# Minibinder variants against a bacterial methylated-DNA--protein-cysteine methyltransferase

Target methyltransferase sequence: MKQRQEPEVFYYDYATPLGMLRIEENGRGLTAVSPVKPECALCHTGAESLSGNGNGADIARCRMDETPLIRRAAAQLQEYFAGKRKVFDLPLAPEGTPFQHRVWAVLRSIPYGQTLTYGEVAARAGNPKASRAVGMANNRNPLMIIVPCHRVIGAGGKLVGYACGLDKKEFLLNLERGHSELSGRLL

Starting binder sequence: SNMSESELRAIMNKLIEGYFLMRLLEEGTPTNPTESEFEEVSLEFKELLSEEDSKRLIDLYKQ

Every structure and binding outcome here comes from computation rather than measurement.

Variant 1. The binder carrying p.Gly18Ala, p.Glu26Ala and p.Val41Ile is predicted to bind less tightly than the starting design, which is retained. Beforehand, binder Gly18 and Glu26 in helix 1 only graze the target, while Val41 in helix 2 rests against target Arg132 and Met136. The variant cannot be placed reliably on the target, so contacts do not explain the loss.

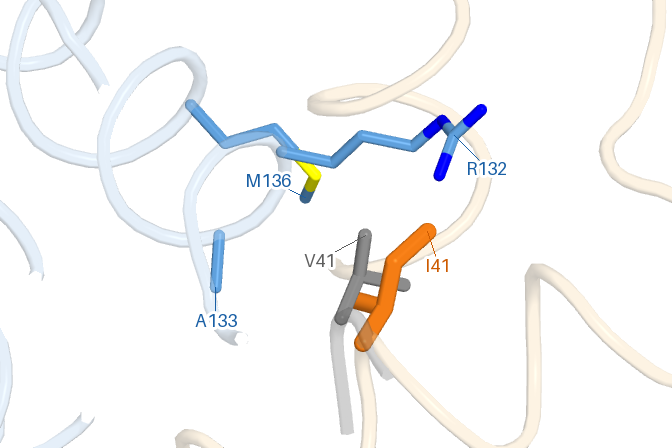
Close-up of p.Val41Ile overlaid on the earlier pose, with the old side chain gray, the new one orange, and target Arg132, Ala133 and Met136 blue. Throughout, dashed lines are the polar contacts of just the one model drawn; some don't hold up in repeat predictions, and the text doesn't count them.

Variant 2. In our computational screen, p.Glu44Ile is predicted to weaken binding, and the starting design stays. Binder Glu44, in helix 2, lies against target Thr97, Phe99 and Gln100, with a hydrogen bond to Gln100 and a backbone hydrogen bond to Thr97. An isoleucine side chain cannot hydrogen-bond, which may matter in this sequence, but the model is too uncertain to show its contacts.

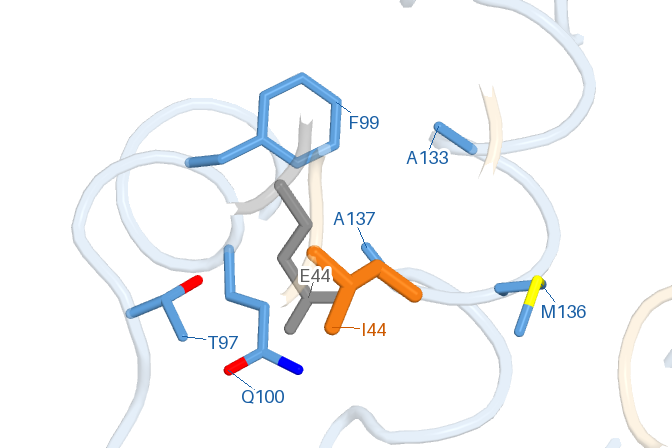
The p.Glu44Ile replacement among target Thr97, Phe99, Gln100, Ala133 and Met136.

Variant 3. Following p.Glu26His, the binder is predicted to bind much more strongly and becomes the best design so far. Where binder Glu26 only brushes target Tyr118, Val160 and Gly161, histidine packs against them, probably because its flat ring suits this uncharged patch better than a long, flexible acid. Binder Leu25 also gains contact with target Gly161. Meanwhile, binder Met22 loses contact with target Gly135, and binder Glu44 loses its backbone hydrogen bond to target Thr97.

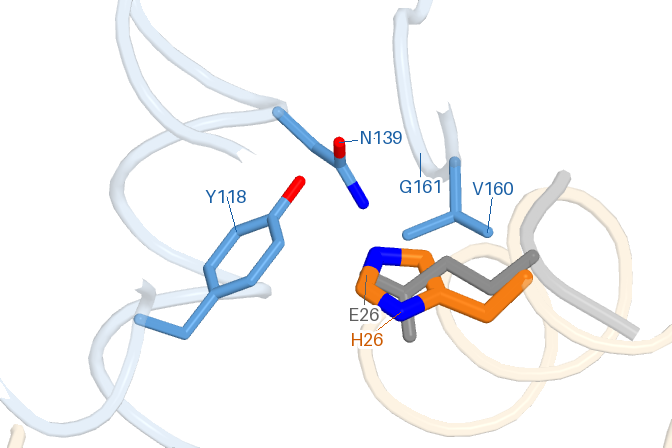
The p.Glu26His replacement beside target Tyr118, Asn139, Val160 and Gly161.

Variant 4. Within the binder, p.Gly18Gln, p.His26Lys and p.Leu43Tyr together greatly decrease predicted affinity and are dropped. They remove the binder's His26 ring and enlarge residues 18 and 43, which previously skim the target near its Arg140 and Phe99, respectively. Lost packing or crowding could be responsible, but no dependable bound structure is available to decide.

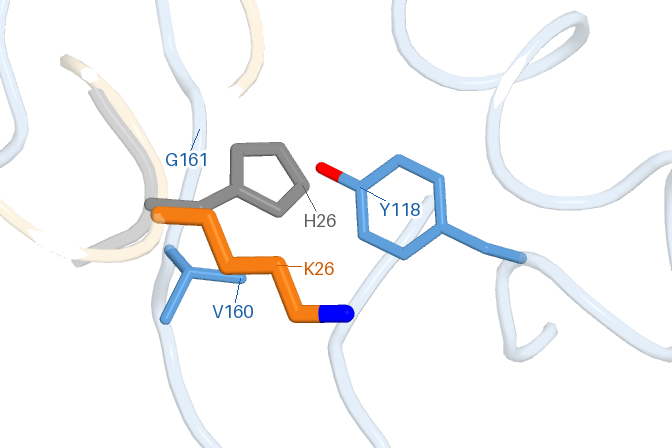
The p.His26Lys replacement overlaid on the earlier pose, with target Tyr118, Val160 and Gly161.

Variant 5. Introduced into the best design so far, p.Phe20Arg, p.Leu21Glu and p.Glu44Ile produce a large predicted gain in binding, and all are carried forward. In binder helix 1, residue 20 has no lasting target contact before or after, whereas Glu21 forms a salt bridge with target Arg140 where leucine had no stable partner. Binder Ile44 gives up the hydrogen bond to target Gln100 and the packing against Thr97, but restores the backbone bond to Thr97, stays against Phe99 and Gln100, and reaches the target's nonpolar Ala133 and Met136. Binder Tyr19 and Met22 also gain contact with target Met136 and Gly135, respectively. Since p.Glu44Ile alone fares worse in variant 2, its value may depend on the surrounding sequence, and no single replacement can take the credit.

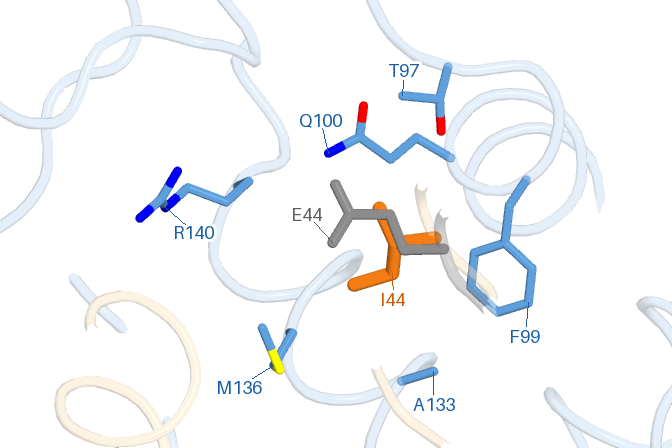
The p.Glu44Ile replacement with target Thr97, Phe99, Gln100, Ala133, Met136 and Arg140.

Variant 6. The p.Thr29Asp variant is predicted to bind about as tightly as the best design so far and is not kept. Binder residue 29 sits in a loop, where neither threonine nor aspartate makes a persistent target contact. The added charge probably has little to act on.

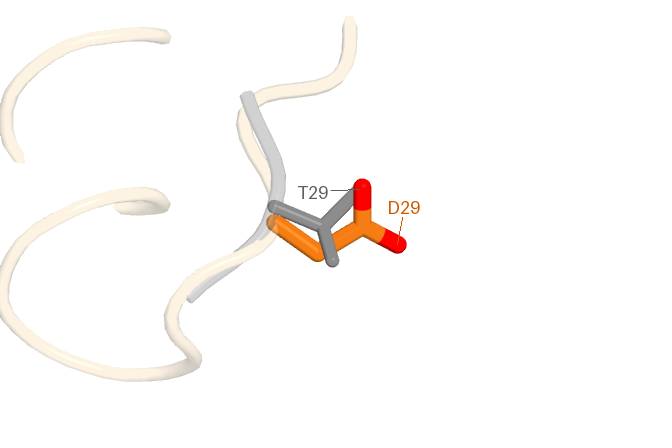
The p.Thr29Asp replacement, with no target residue near enough to draw.

Variant 7. In our screen, p.Gly18Asp, p.His26Leu and p.Leu43Met are predicted to leave binding about unchanged and are not adopted. Binder Asp18 gains packing and a salt bridge with target Arg140, and binder Met43 settles against target Phe99, Asn127, Ala130 and Ala133. However, binder Leu26 keeps only target Val160 and Gly161, losing Tyr118. Binder Leu25 also leaves target Gly161, and binder Lys14 comes near the like charge of target Arg140. These gains and losses may cancel.

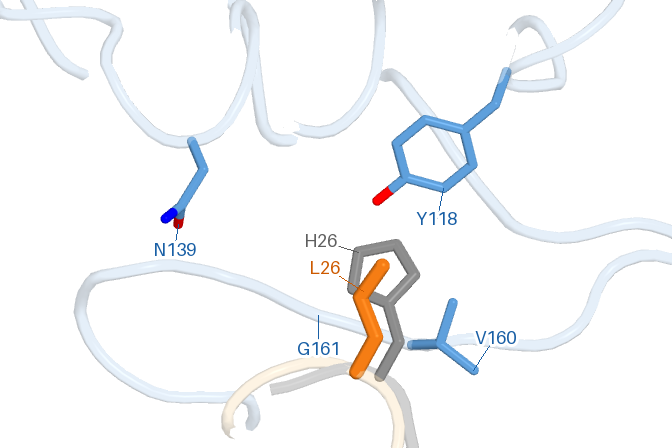
The p.His26Leu replacement beside target Tyr118, Asn139, Val160 and Gly161.

Variant 8. Following p.Val41Ile, the binder is expected to bind about as strongly as before, so valine stays. Both side chains rest against target Arg132 and Met136. The extra carbon appears to fit without reaching any new partner.

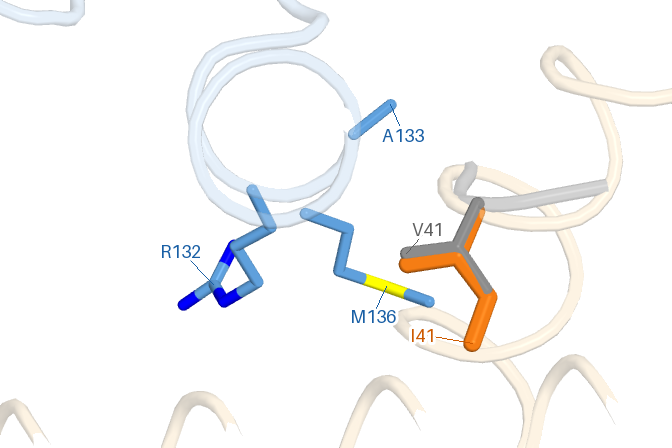
The p.Val41Ile replacement with target Arg132, Ala133 and Met136.

Variant 9. The combination of p.Glu21Leu, p.Glu40Tyr and p.Ile44Met sharply decreases the binder's computed affinity and is set aside. Beforehand, binder Glu40 in helix 2 packs against target Ala130 and Arg132, hydrogen-bonds to the backbone of Ser131 and Arg132, and forms a salt bridge with Arg132. Tyrosine cannot supply that charge, nor can binder Leu21 pair with target Arg140. Losing the acids is a plausible cause, but the variant's placement is uncertain and the effect of binder Met44 cannot be separated.

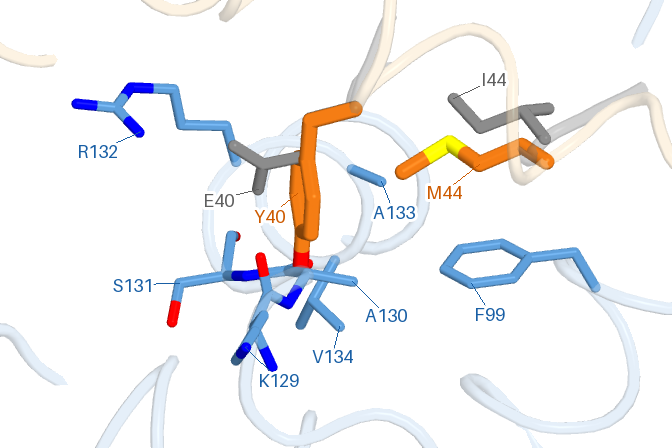
The p.Ile44Met and p.Glu40Tyr replacements overlaid on the earlier pose, near target Phe99, Ala130, Ser131, Arg132 and Ala133.

Variant 10. Introduced into the best design so far, p.Glu40Arg, p.Leu43Met and p.Glu47Arg produce a large predicted loss in binding and are discarded. Binder Glu40 and Glu47, both in helix 2, pair with target Arg132 and Arg102, so reversing their charges probably turns attraction into repulsion, although no reliable complex confirms this. Binder Met43 seems a less likely cause, since variant 7 carries it without a net loss.

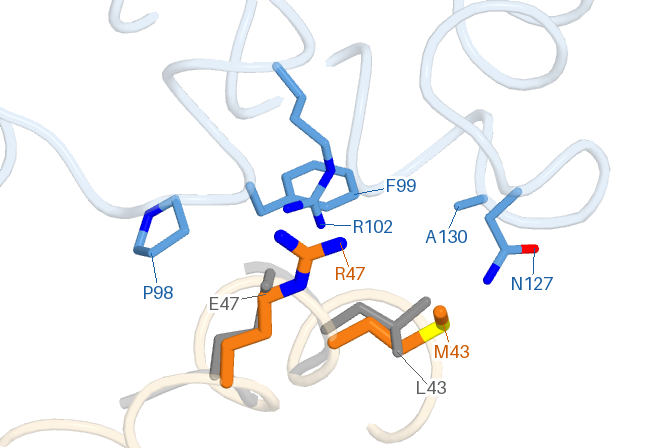
The p.Glu47Arg and p.Leu43Met replacements overlaid on the earlier pose, with target Pro98, Phe99, Arg102, Asn127 and Ala130.

Variant 11. The variant with p.Glu21Tyr, p.Leu25Val and p.Glu40Leu is predicted to bind far less tightly than the best design so far, which stands. It removes the acids that pair with target Arg140 and Arg132, and shortens binder residue 25, which previously lies along target Gly161, Tyr162 and Ala163. Its own contacts are unresolved, but the result suggests that uncharged side chains are poor substitutes for those acids.

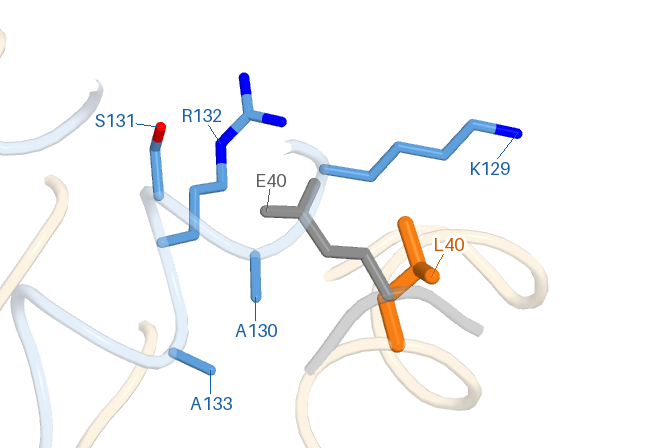
The p.Glu40Leu replacement beside target Lys129, Ala130, Ser131, Arg132 and Ala133.

Variant 12. In our screen, p.Lys14Tyr, p.Glu21Arg and p.Phe45Ile are predicted to weaken binding greatly, and none is kept. Beforehand, binder Lys14 in helix 1 just reaches target Leu50, and binder Phe45 in helix 2 rests on target Thr97. Binder Arg21 puts a positive charge where glutamate pairs with target Arg140. Repulsion is a reasonable inference, but the model settles on no clear binding arrangement and the other replacements may contribute.

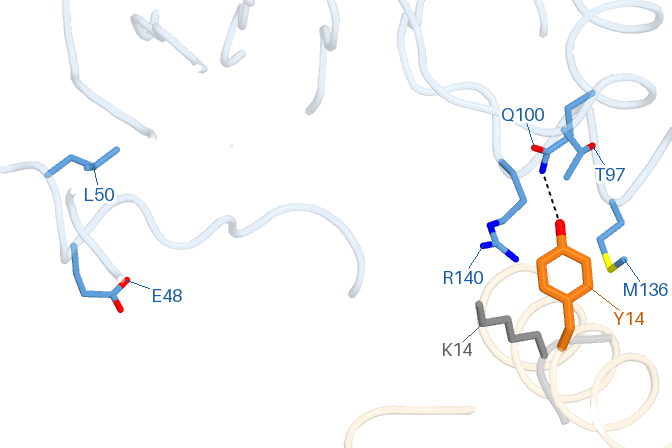
The p.Lys14Tyr replacement with target Glu48, Leu50, Thr97, Gln100, Met136 and Arg140.

Variant 13. Following p.Leu43Asn, the binder is predicted to bind much more weakly, so leucine stays. Binder Leu43 lightly touches target Phe99, Asn127 and Ala130. Asparagine no longer reaches target Ala130, and binder Leu25 loses its packing against target Gly161. A short polar side chain may suit this partly nonpolar spot poorly, though such modest contact changes do not explain the size of the loss.

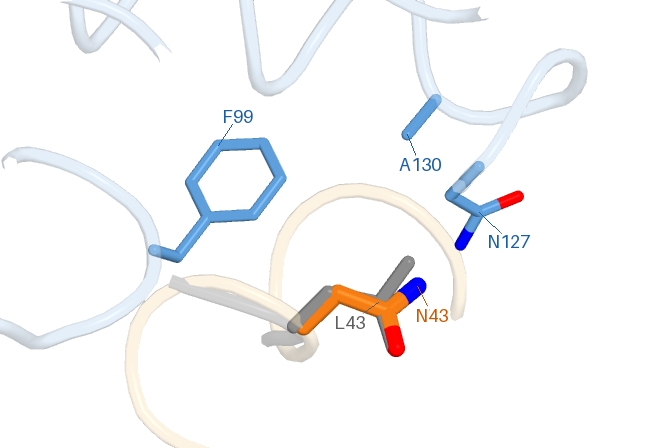
The p.Leu43Asn replacement beside target Phe99, Asn127 and Ala130.

Variant 14. Within the binder, p.His26Arg greatly decreases predicted affinity and is rejected. It removes the ring that lies against target Tyr118, Val160 and Gly161, and leaves no trustworthy model of the complex. Together with the lysine in variant 4, this suggests that the patch disfavors long, positively charged side chains.

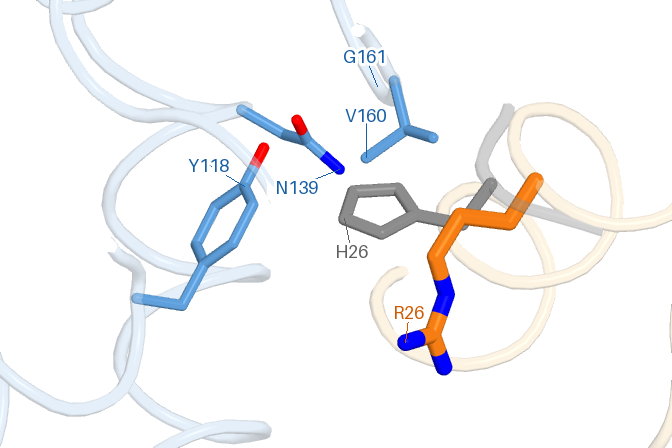
The p.His26Arg replacement overlaid on the earlier pose, with target Tyr118, Asn139, Val160 and Gly161.

Variant 15. Introduced into the best design so far, p.Arg20Lys, p.His26Asp and p.Phe45Tyr produce a predicted gain in binding, and all are kept. Binder residue 20 still has no consistent target contact, and binder Tyr45 rests on target Thr97 just as phenylalanine does. Binder Asp26 loses target Tyr118 but stays against Val160 and hydrogen-bonds to the backbone of Gly161, which binder Leu25 no longer packs against. The short aspartate may place its carboxylate better than the original glutamate, although its contribution is not isolated.

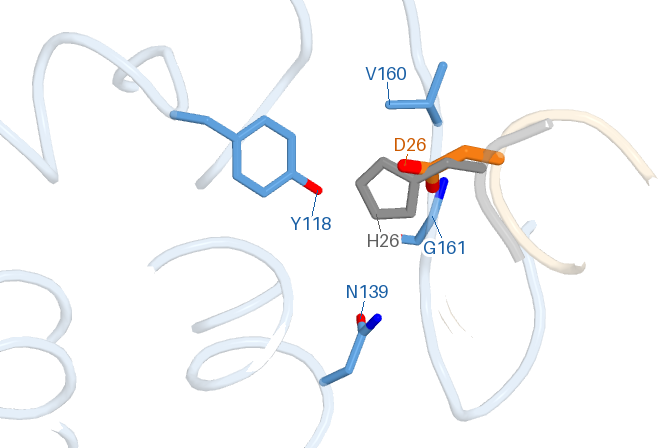
The p.His26Asp replacement beside target Tyr118, Asn139, Val160 and Gly161.

Variant 15 is the best design overall, with a confidently modelled interface and far stronger predicted binding than the start. It differs from the start by p.Phe20Lys, p.Leu21Glu, p.Glu26Asp, p.Glu44Ile and p.Phe45Tyr.

Final binder sequence: SNMSESELRAIMNKLIEGYKEMRLLDEGTPTNPTESEFEEVSLIYKELLSEEDSKRLIDLYKQ

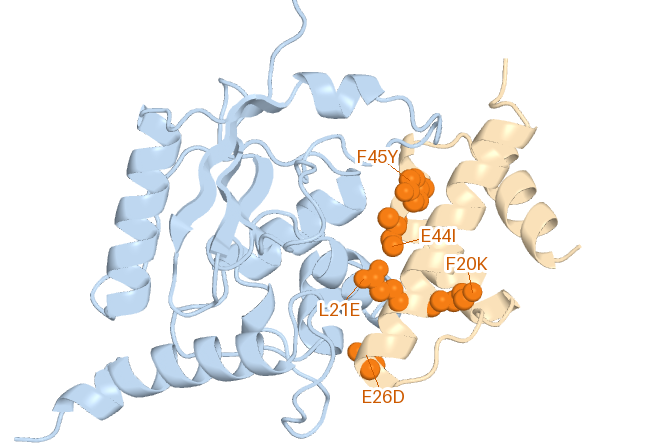
The whole final complex, with the target pale blue, the binder pale orange and side chains that differ from the start as orange spheres.

The predictions favor a binder that meets this target's arginines with acids: binder Glu37 and Glu40 at target Arg132, binder Glu21 at target Arg140, and binder Glu47 at target Arg102. Binder Glu40 also hydrogen-bonds to the target backbone from Ser131 to Ala133. Between these charges, the models favor nonpolar packing, with binder Tyr19, Met22, Val41 and Ile44 around target Met136, although Ile44 appears in an improvement only alongside other replacements. An aromatic ring at binder position 45 joins Leu48 against target Thr97, and binder Leu25 rests on target Tyr162. At binder position 26, the preference is for a compact side chain that packs or hydrogen-bonds at target Val160 and Gly161, such as histidine or aspartate.

The predictions disfavor long positive side chains at binder position 26, and asparagine in place of the nonpolar residue at 43. They also argue against removing or reversing the binder's negative charges at 21, 40 and 47, though that evidence comes entirely from combined replacements.